A protein surface that alternates charges along an exposed strand is an awkward thing to bind. Lysine, aspartate and arginine sit side by side, with nonpolar patches and glycine- and serine-containing loops nearby, and a binder has to compensate each polar group for the water it displaces. The target here, a YcfA family protein from Candidatus Woesebacteria, posed this problem to an antibody Fv.

Target sequence: MARLPILRPSELVKIIQKQGFVKDRHSGSHAIFVHSDGRWTSIPIHRKTIGKGLLRKILNDIKLSPSDLKKK

Starting antibody: VH: EVQLVQSGAEVKKPGASVKVSCKASGYNFIYVAKHWVRQAPGQGLEWIGYISPARREITYARKFQGRVTMTADTSTSTVYMELSSLRSEDTAVYYCARDGDDVEPQLEYWGQGTLVTVSS VL: DVQVTQSPSSLSASVGDRVTITCRSSQSLEDSDGDNFLSWYLHKPGKAPQLLIYEVSNRLSGVPDRFSGSGSGTDFTLTISSLQPEDFATYYCQQNSPGSITFGQGTKVEIK

Predicted structure:
């Protein structure tokens, strides 16, 4: 099983944008990202790394695995 | 480049309705929510609500609940804001706006504004 | 709804002056991560509002560094370190909390 990487919000956004997600709007301190197939998630807008619990929630929302977050 | 082009000025009588359009270009319209903001003469900016076509989600500011309707037409890349039961206090410049492309900026792109005048 | 209130409502200043505008919110804008989502806009008659500062202190690309923002919680400040002729305008703070966006009443900066 691949472990969760340590990512900042900006890094996660770049990854999901390559997967077809686009920023829809802000909701407080989070940005809503949407995909044409109906998937969406809320990503924090800060410069700190994303906590593992929150990252798992985001991956579940968008149906990606930890391996999908690896840069090659 | 991102552009938001609004319909022209309107003059309405009290009790009528007005429908303002905002045509988007330079990006994929469906994926970005559009907000409506107005400014009455001598007043500050006032948020009216947003429509997200991708999420099929609409939110109206409490003040406008029951009088405002927002719709989107994906075939023309246009959002609409309709305000009913107009009063003289609704005289304002109405703007559409969207968030910036980067994660952090809010309401970065604005339409040119539409003057709506309510007078007898 | 979260309300934000600006001070002063208007001010007169000369080119080269340091200008300070405050924005106070009715509730803390700080989230659980310590981040505050408050933005500042410039608005001139006949033009659309222009985003200057987002997330308290971040200048939008192309905004001169004489503009700076600071603050946290309920108290926020926009500072113009050396006022220029193009800076005479009305300035608005804006909060974005879930389900609600509100603007301050504005601060008009006029030429002395």

All structures and binding effects described here were computed, and none was measured. Numbering runs sequentially along each chain, without an antibody scheme. Antibody residues are marked heavy or light, and each mutant was compared with the baseline, the best design up to that point.

Heavy Y31L replaced a CDR-H1 tyrosine that rested against target Ser36. Predicted affinity rose, and the mutant became the baseline. The leucine kept that contact and added target Val22, Val34 and His35, probably because its branched side chain fitted the valine patch better than a flat ring. Elsewhere, heavy Arg55 gained a salt bridge to target Asp24, while a few contacts lapsed, including that of heavy Ala54 with target Val34.

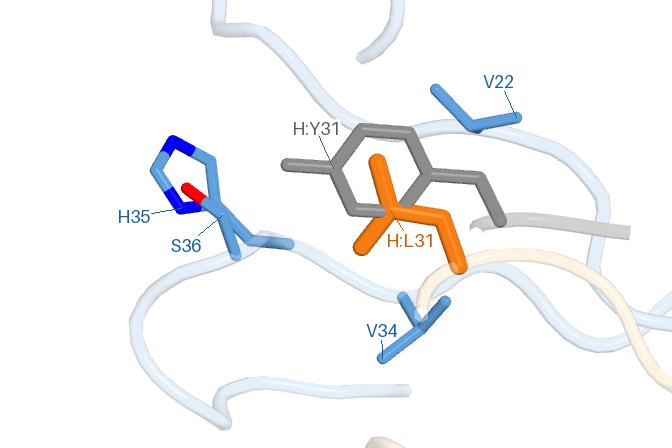
Heavy Y31L, with the old side chain in gray, the new one in orange, and target Val22, Val34, His35 and Ser36 in blue. Dashes in these pictures mark polar contacts in a single prediction; only those that persist from model to model count as bonds in the text.

In CDR-L3, light P98L exchanged a proline that lay against target Gly28. The mutation was predicted to be harmless but brought no gain, so the baseline stayed. Leucine only grazed the glycine, suggesting that extra bulk had little to engage here.

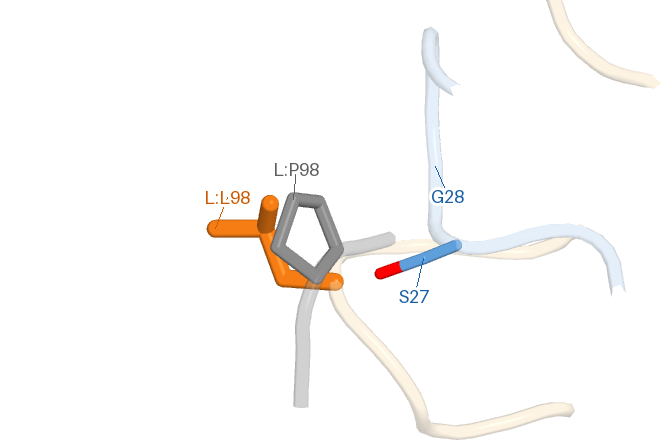
Light P98L beside target Ser27 and Gly28.

Heavy R55G removed the CDR-H2 arginine that paired with target Asp24 and lay across Ile32, Val34 and Trp40, close to the like charge of target Arg25. Predicted affinity fell sharply, and the antibody could no longer be placed reliably. The salt bridge and packing were presumably worth much more than any relief from repulsion.

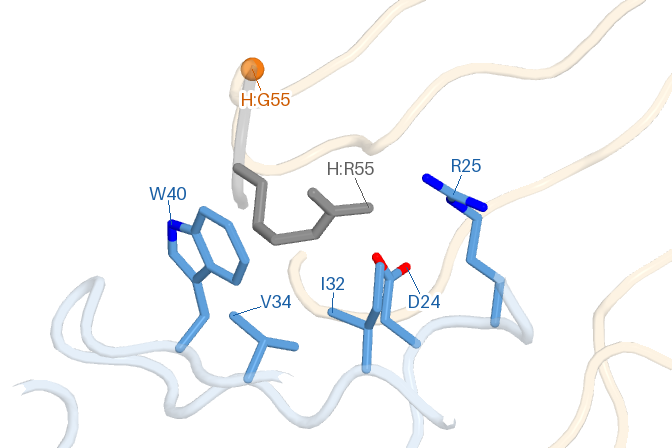
Heavy R55G laid onto the earlier design's pose, with target Asp24, Arg25, Ile32, Val34 and Trp40.

Light F37S shrank a CDR-L1 phenylalanine that touched target His26 in the baseline. The modelled interface improved, and the mutation was carried forward. Serine sat against target Gly28, hydrogen-bonded to its backbone and made a backbone hydrogen bond with Ser29. Light Asn96 also gained a bond to the Gly28 backbone, as light Pro98 drew away. Removing the ring may have let this target loop settle among polar partners.

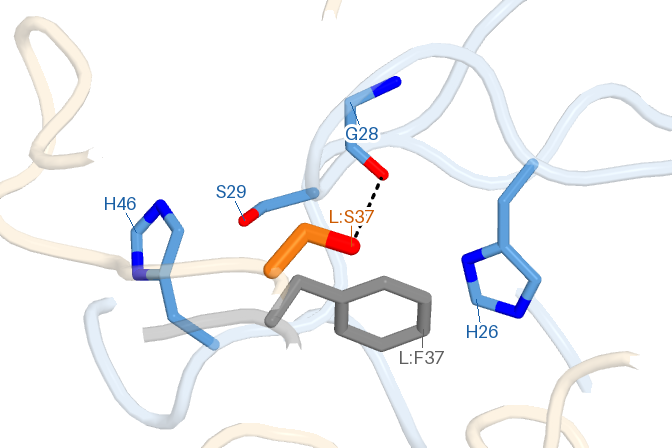
Light F37S with target His26, Gly28, Ser29 and His46.

Heavy D99E + light N96D altered both third loops. The aspartate had touched target Lys23 and bonded to the His26 backbone, while the asparagine had bonded to the backbones of target His26 and Gly28. Predicted affinity was lower. Although the glutamate formed a salt bridge with Lys23, light Asp96 lost the His26 bond and heavy Tyr50 lost its hydrogen bond to target Arg25. The new ion pair apparently did not repay the disturbance, though neither mutation could be blamed alone.

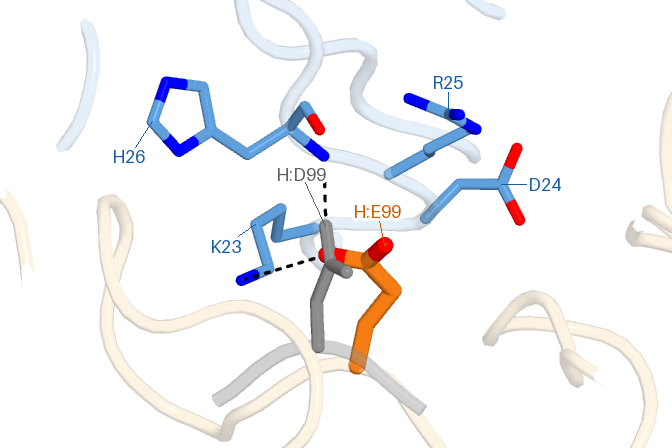
Heavy D99E alongside target Lys23, Asp24, Arg25 and His26.

Heavy Y50F + light S37I removed two hydroxyls, one bonded to target Arg25 and the other to the backbone of target Gly28. Predicted affinity was about unchanged, and the pair was not kept. Phenylalanine still leaned on Arg25, isoleucine met target Ser29 and Ile45, and light Asp31 gained a bond to Ser29. Neither hydroxyl seemed indispensable, although a gain at one site could have masked a loss at the other.

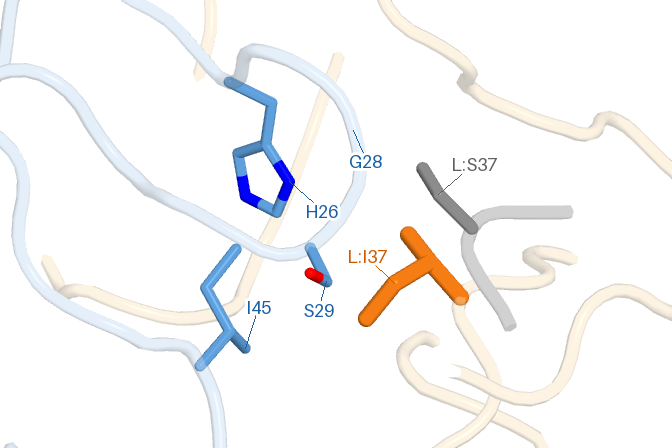
Light S37I among target His26, Gly28, Ser29 and Ile45.

Heavy A33V enlarged a CDR-H1 alanine that nestled against target Asp24 and Arg25 and bonded to Asp24 backbone to backbone. The modelled interface deteriorated severely, leaving no dependable binding geometry. Such a bond holds two main chains close together, which probably left no room for two more methyl groups.

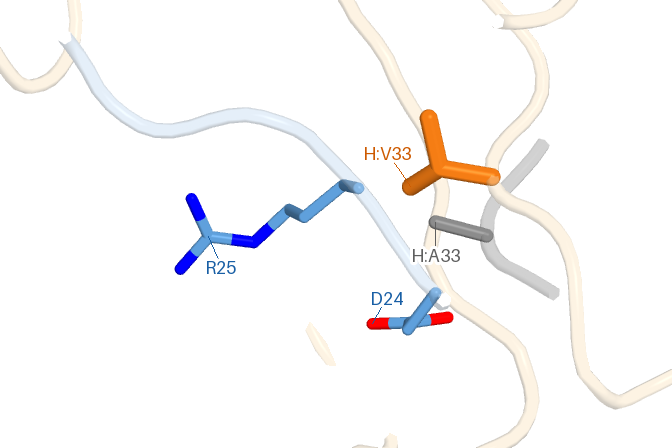
Heavy A33V next to target Asp24 and Arg25.

Heavy R55Q put a neutral amide in place of the arginine that bridged to target Asp24 and covered Ile32, Val34 and Trp40. This was predicted to be very harmful, and no trustworthy complex emerged. Taken with the glycine mutant, it suggested that the site needed arginine's charge, its reach, or both.

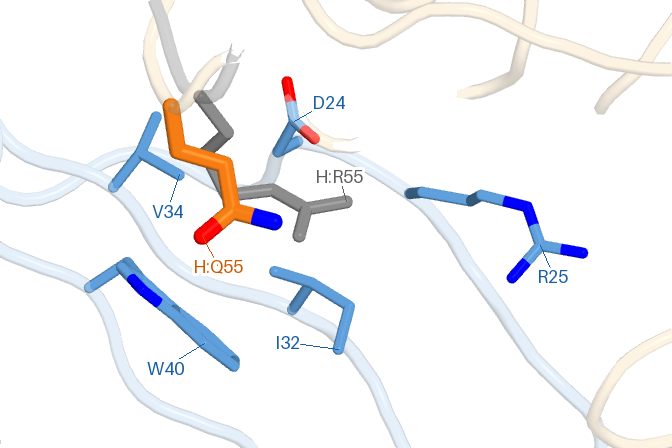
Heavy R55Q with target Asp24, Arg25, Ile32, Val34 and Trp40.

In CDR-H3, heavy G100R added a long, positive side chain to a glycine whose backbone bonded to target Lys23. Predicted affinity dropped steeply. With no reliable pose to inspect, the cause remained uncertain: the loop may have needed glycine's flexibility, or the charge may have opposed that lysine.

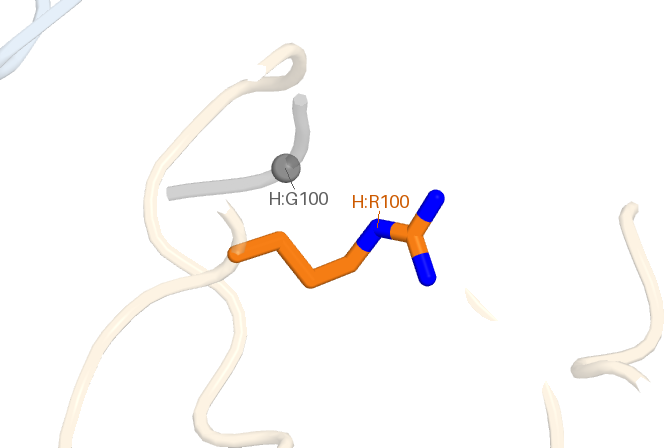
Heavy G100R, with no target residue close enough to be drawn.

Heavy V103K changed a CDR-H3 valine that touched target Val13, Phe33 and Ile45 and made backbone bonds to Lys23 and His26. The modelled interface deteriorated. The new lysine reached target Ser10 but gave up the Phe33 contact and the Lys23 bond. A charged group was probably costly to accommodate in such a hydrophobic patch.

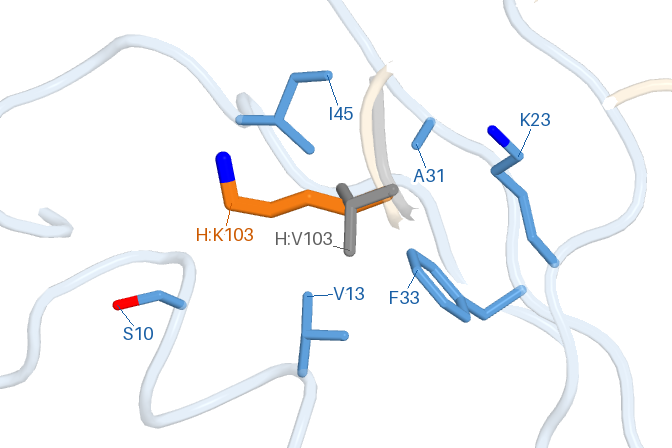
Heavy V103K amid target Ser10, Val13, Lys23, Phe33 and Ile45.

Heavy Y50T + light P98Y replaced the tyrosine that held target Arg25 and the proline that now only brushed target Ser27 and Gly28. Together they were predicted to be harmful. Threonine touched Arg25 without a hydrogen bond, light Tyr98 found no lasting partner, and heavy Glu57 lost its salt bridge to Arg25. Poorer support for that arginine was a plausible cause, but the two mutations were not separated.

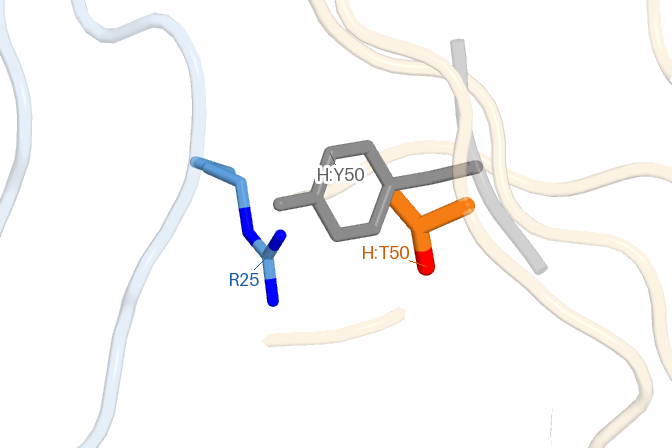
Heavy Y50T facing target Arg25.

Heavy A33Q introduced a longer, polar side chain at the alanine tucked against target Asp24 and Arg25. Predicted affinity was far lower, with no convincing arrangement of the complex. As with valine, crowding was the likely trouble, whatever hydrogen bonds the amide might have offered.

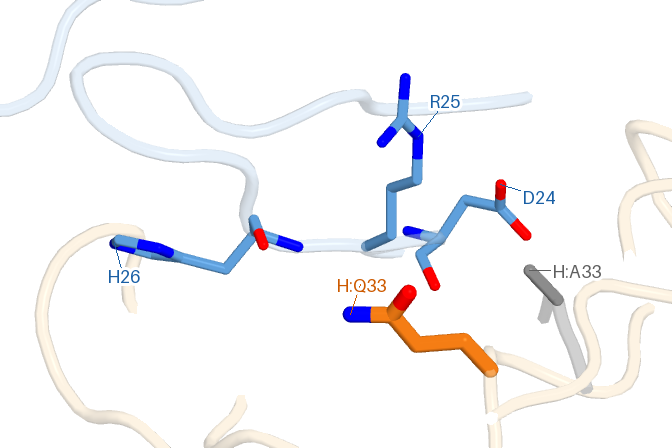
Heavy A33Q near target Asp24, Arg25 and His26.

Light S97G stripped the side chain from a CDR-L3 serine that scarcely reached target Gly28. Predicted affinity fell. The new glycine made no consistent contact, and neighbouring light Asn96 lost its bond to the Gly28 backbone, although light Asp31 gained one to target Ser29. The serine may have served mainly to keep its own loop in shape.

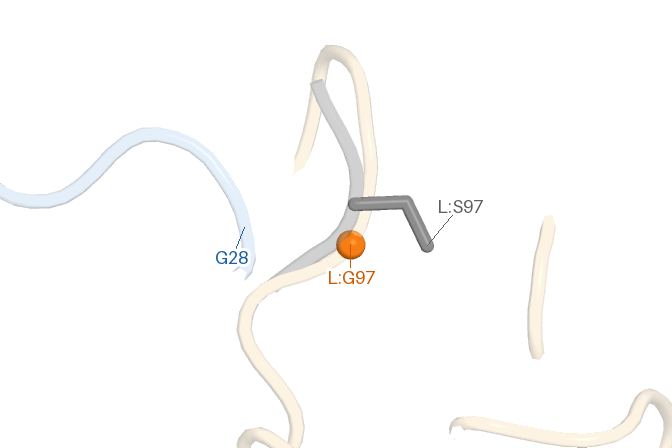
Light S97G opposite target Gly28.

Heavy A33S + light P98A made two small substitutions, at the alanine against target Asp24 and Arg25 and the proline skimming target Ser27 and Gly28. The modelled interface deteriorated. Serine hydrogen-bonded to Asp24, but the bond between the two backbones disappeared. Light Ala98 stayed marginal, and light Ser37 lost its bond to Gly28. Even a hydroxyl may have disturbed the backbone pairing, though losing the proline could also have contributed.

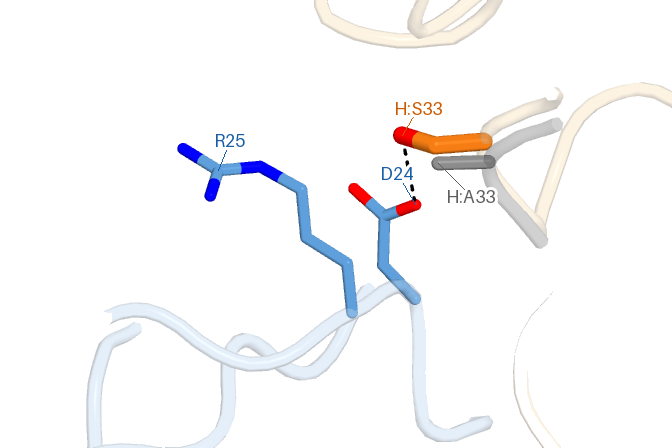
Heavy A33S beside target Asp24 and Arg25.

Heavy L31K swapped out the leucine lying on target Val22, Val34, His35 and Ser36. The mutation was predicted to be harmful. Lysine made only glancing contact with target Asp24 and Ser36, and heavy Ala33 lost its backbone pairing with Asp24. The valine patch seemed to prefer a compact hydrocarbon to either lysine or tyrosine.

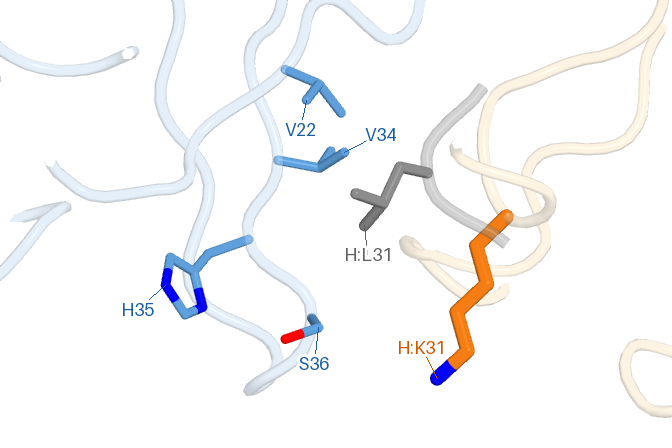
Heavy L31K with target Val22, Val34, His35 and Ser36.

Heavy Y50Q substituted glutamine for the CDR-H2 tyrosine that both touched and hydrogen-bonded to target Arg25. Predicted affinity was lower. Glutamine preserved both interactions, so the contacts did not explain the result. Since phenylalanine had been tolerated in one double mutant and threonine had fared worse in another, a rigid aromatic face beside the arginine may have been what mattered.

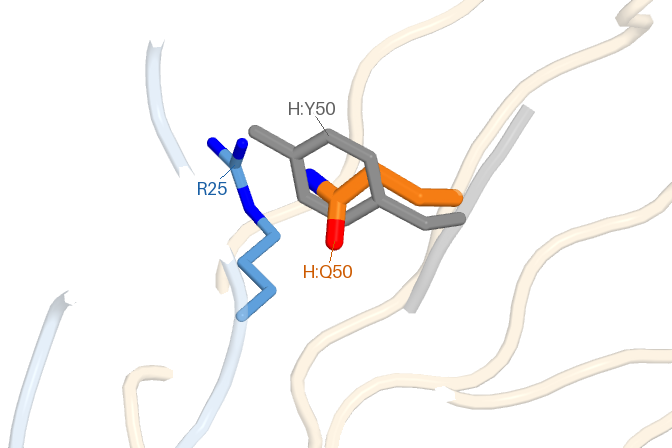
Heavy Y50Q next to target Arg25.

Heavy H35W + V103P changed a CDR-H1 histidine at the fringe of target Arg25 and the valine on target Val13, Phe33 and Ile45. Predicted affinity rose, and both mutations entered the baseline. Tryptophan pressed against target Arg25 and His26, while proline retained the Val13 contact and the backbone bond to target Lys23. Several other CDR-H3 backbone bonds were lost, but heavy Asp99 gained a salt bridge to Lys23 and contact with Arg25 and His26. The indole may have filled a gap while proline reshaped the loop, but the credit belonged to the pair.

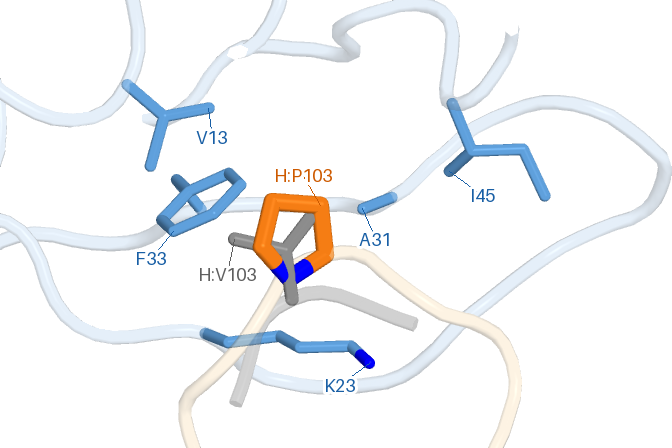
Heavy V103P with target Val13, Lys23, Ala31, Phe33 and Ile45.

Heavy A33H placed an imidazole ring at the alanine that paired with target Asp24 and touched Arg25. Predicted affinity fell a long way, and no reliable complex was found. The result matched those for valine and glutamine, pointing again to a lack of space.

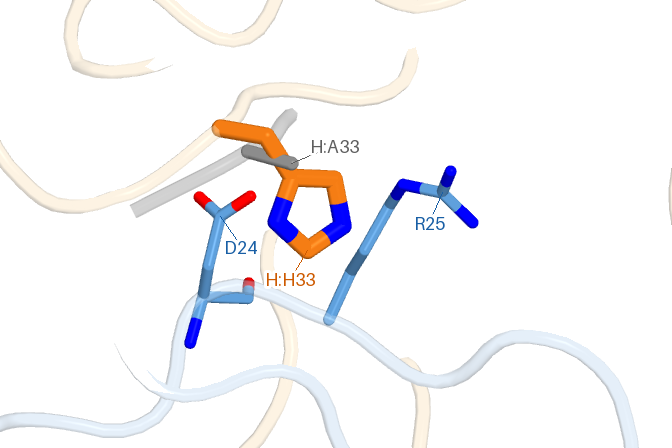
Heavy A33H alongside target Asp24 and Arg25.

The best design overall carried heavy Y31L + H35W + V103P and light F37S. Its predicted affinity was far higher than that of the starting antibody, and its interface was modelled with confidence.

Its sequence: VH: EVQLVQSGAEVKKPGASVKVSCKASGYNFILVAKWWVRQAPGQGLEWIGYISPARREITYARKFQGRVTMTADTSTSTVYMELSSLRSEDTAVYYCARDGDDPEPQLEYWGQGTLVTVSS VL: DVQVTQSPSSLSASVGDRVTITCRSSQSLEDSDGDNSLSWYLHKPGKAPQLLIYEVSNRLSGVPDRFSGSGSGTDFTLTISSLQPEDFATYYCQQNSPGSITFGQGTKVEIK

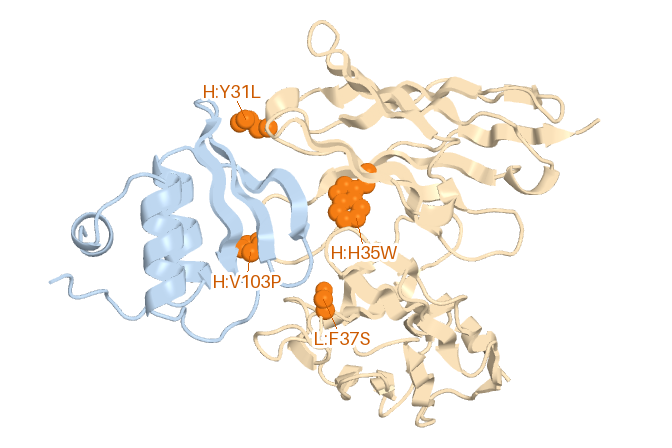
The whole final complex, with the target in pale blue, the antibody in pale orange and the side chains that differ from the start as orange spheres.

The predictions favored a binder built around the target stretch from Lys23 to His26. Heavy Ala33 needed to stay small for its backbone to pair with target Asp24, and heavy Arg55 supplied a long cation that reached the same aspartate while covering the neighbouring nonpolar surface. Target Arg25 was best served by an aromatic ring at heavy position 50, with heavy Glu57 as its counter-charge. Heavy Asp99 engaged target Lys23 and His26, and heavy Trp35 and Pro103 were favored as a pair. Toward the edges, the models preferred leucine at heavy position 31 on the valine patch, and serine over phenylalanine at light position 37, where it joined light Asn96 in bonding to the backbone of target Gly28.

The changes to avoid, according to the same predictions, were above all added bulk at heavy Ala33, loss of heavy Arg55, and arginine in place of heavy Gly100. Less severe penalties followed lysine at heavy position 31 or 103, a non-aromatic residue at heavy position 50, and glycine at light position 97.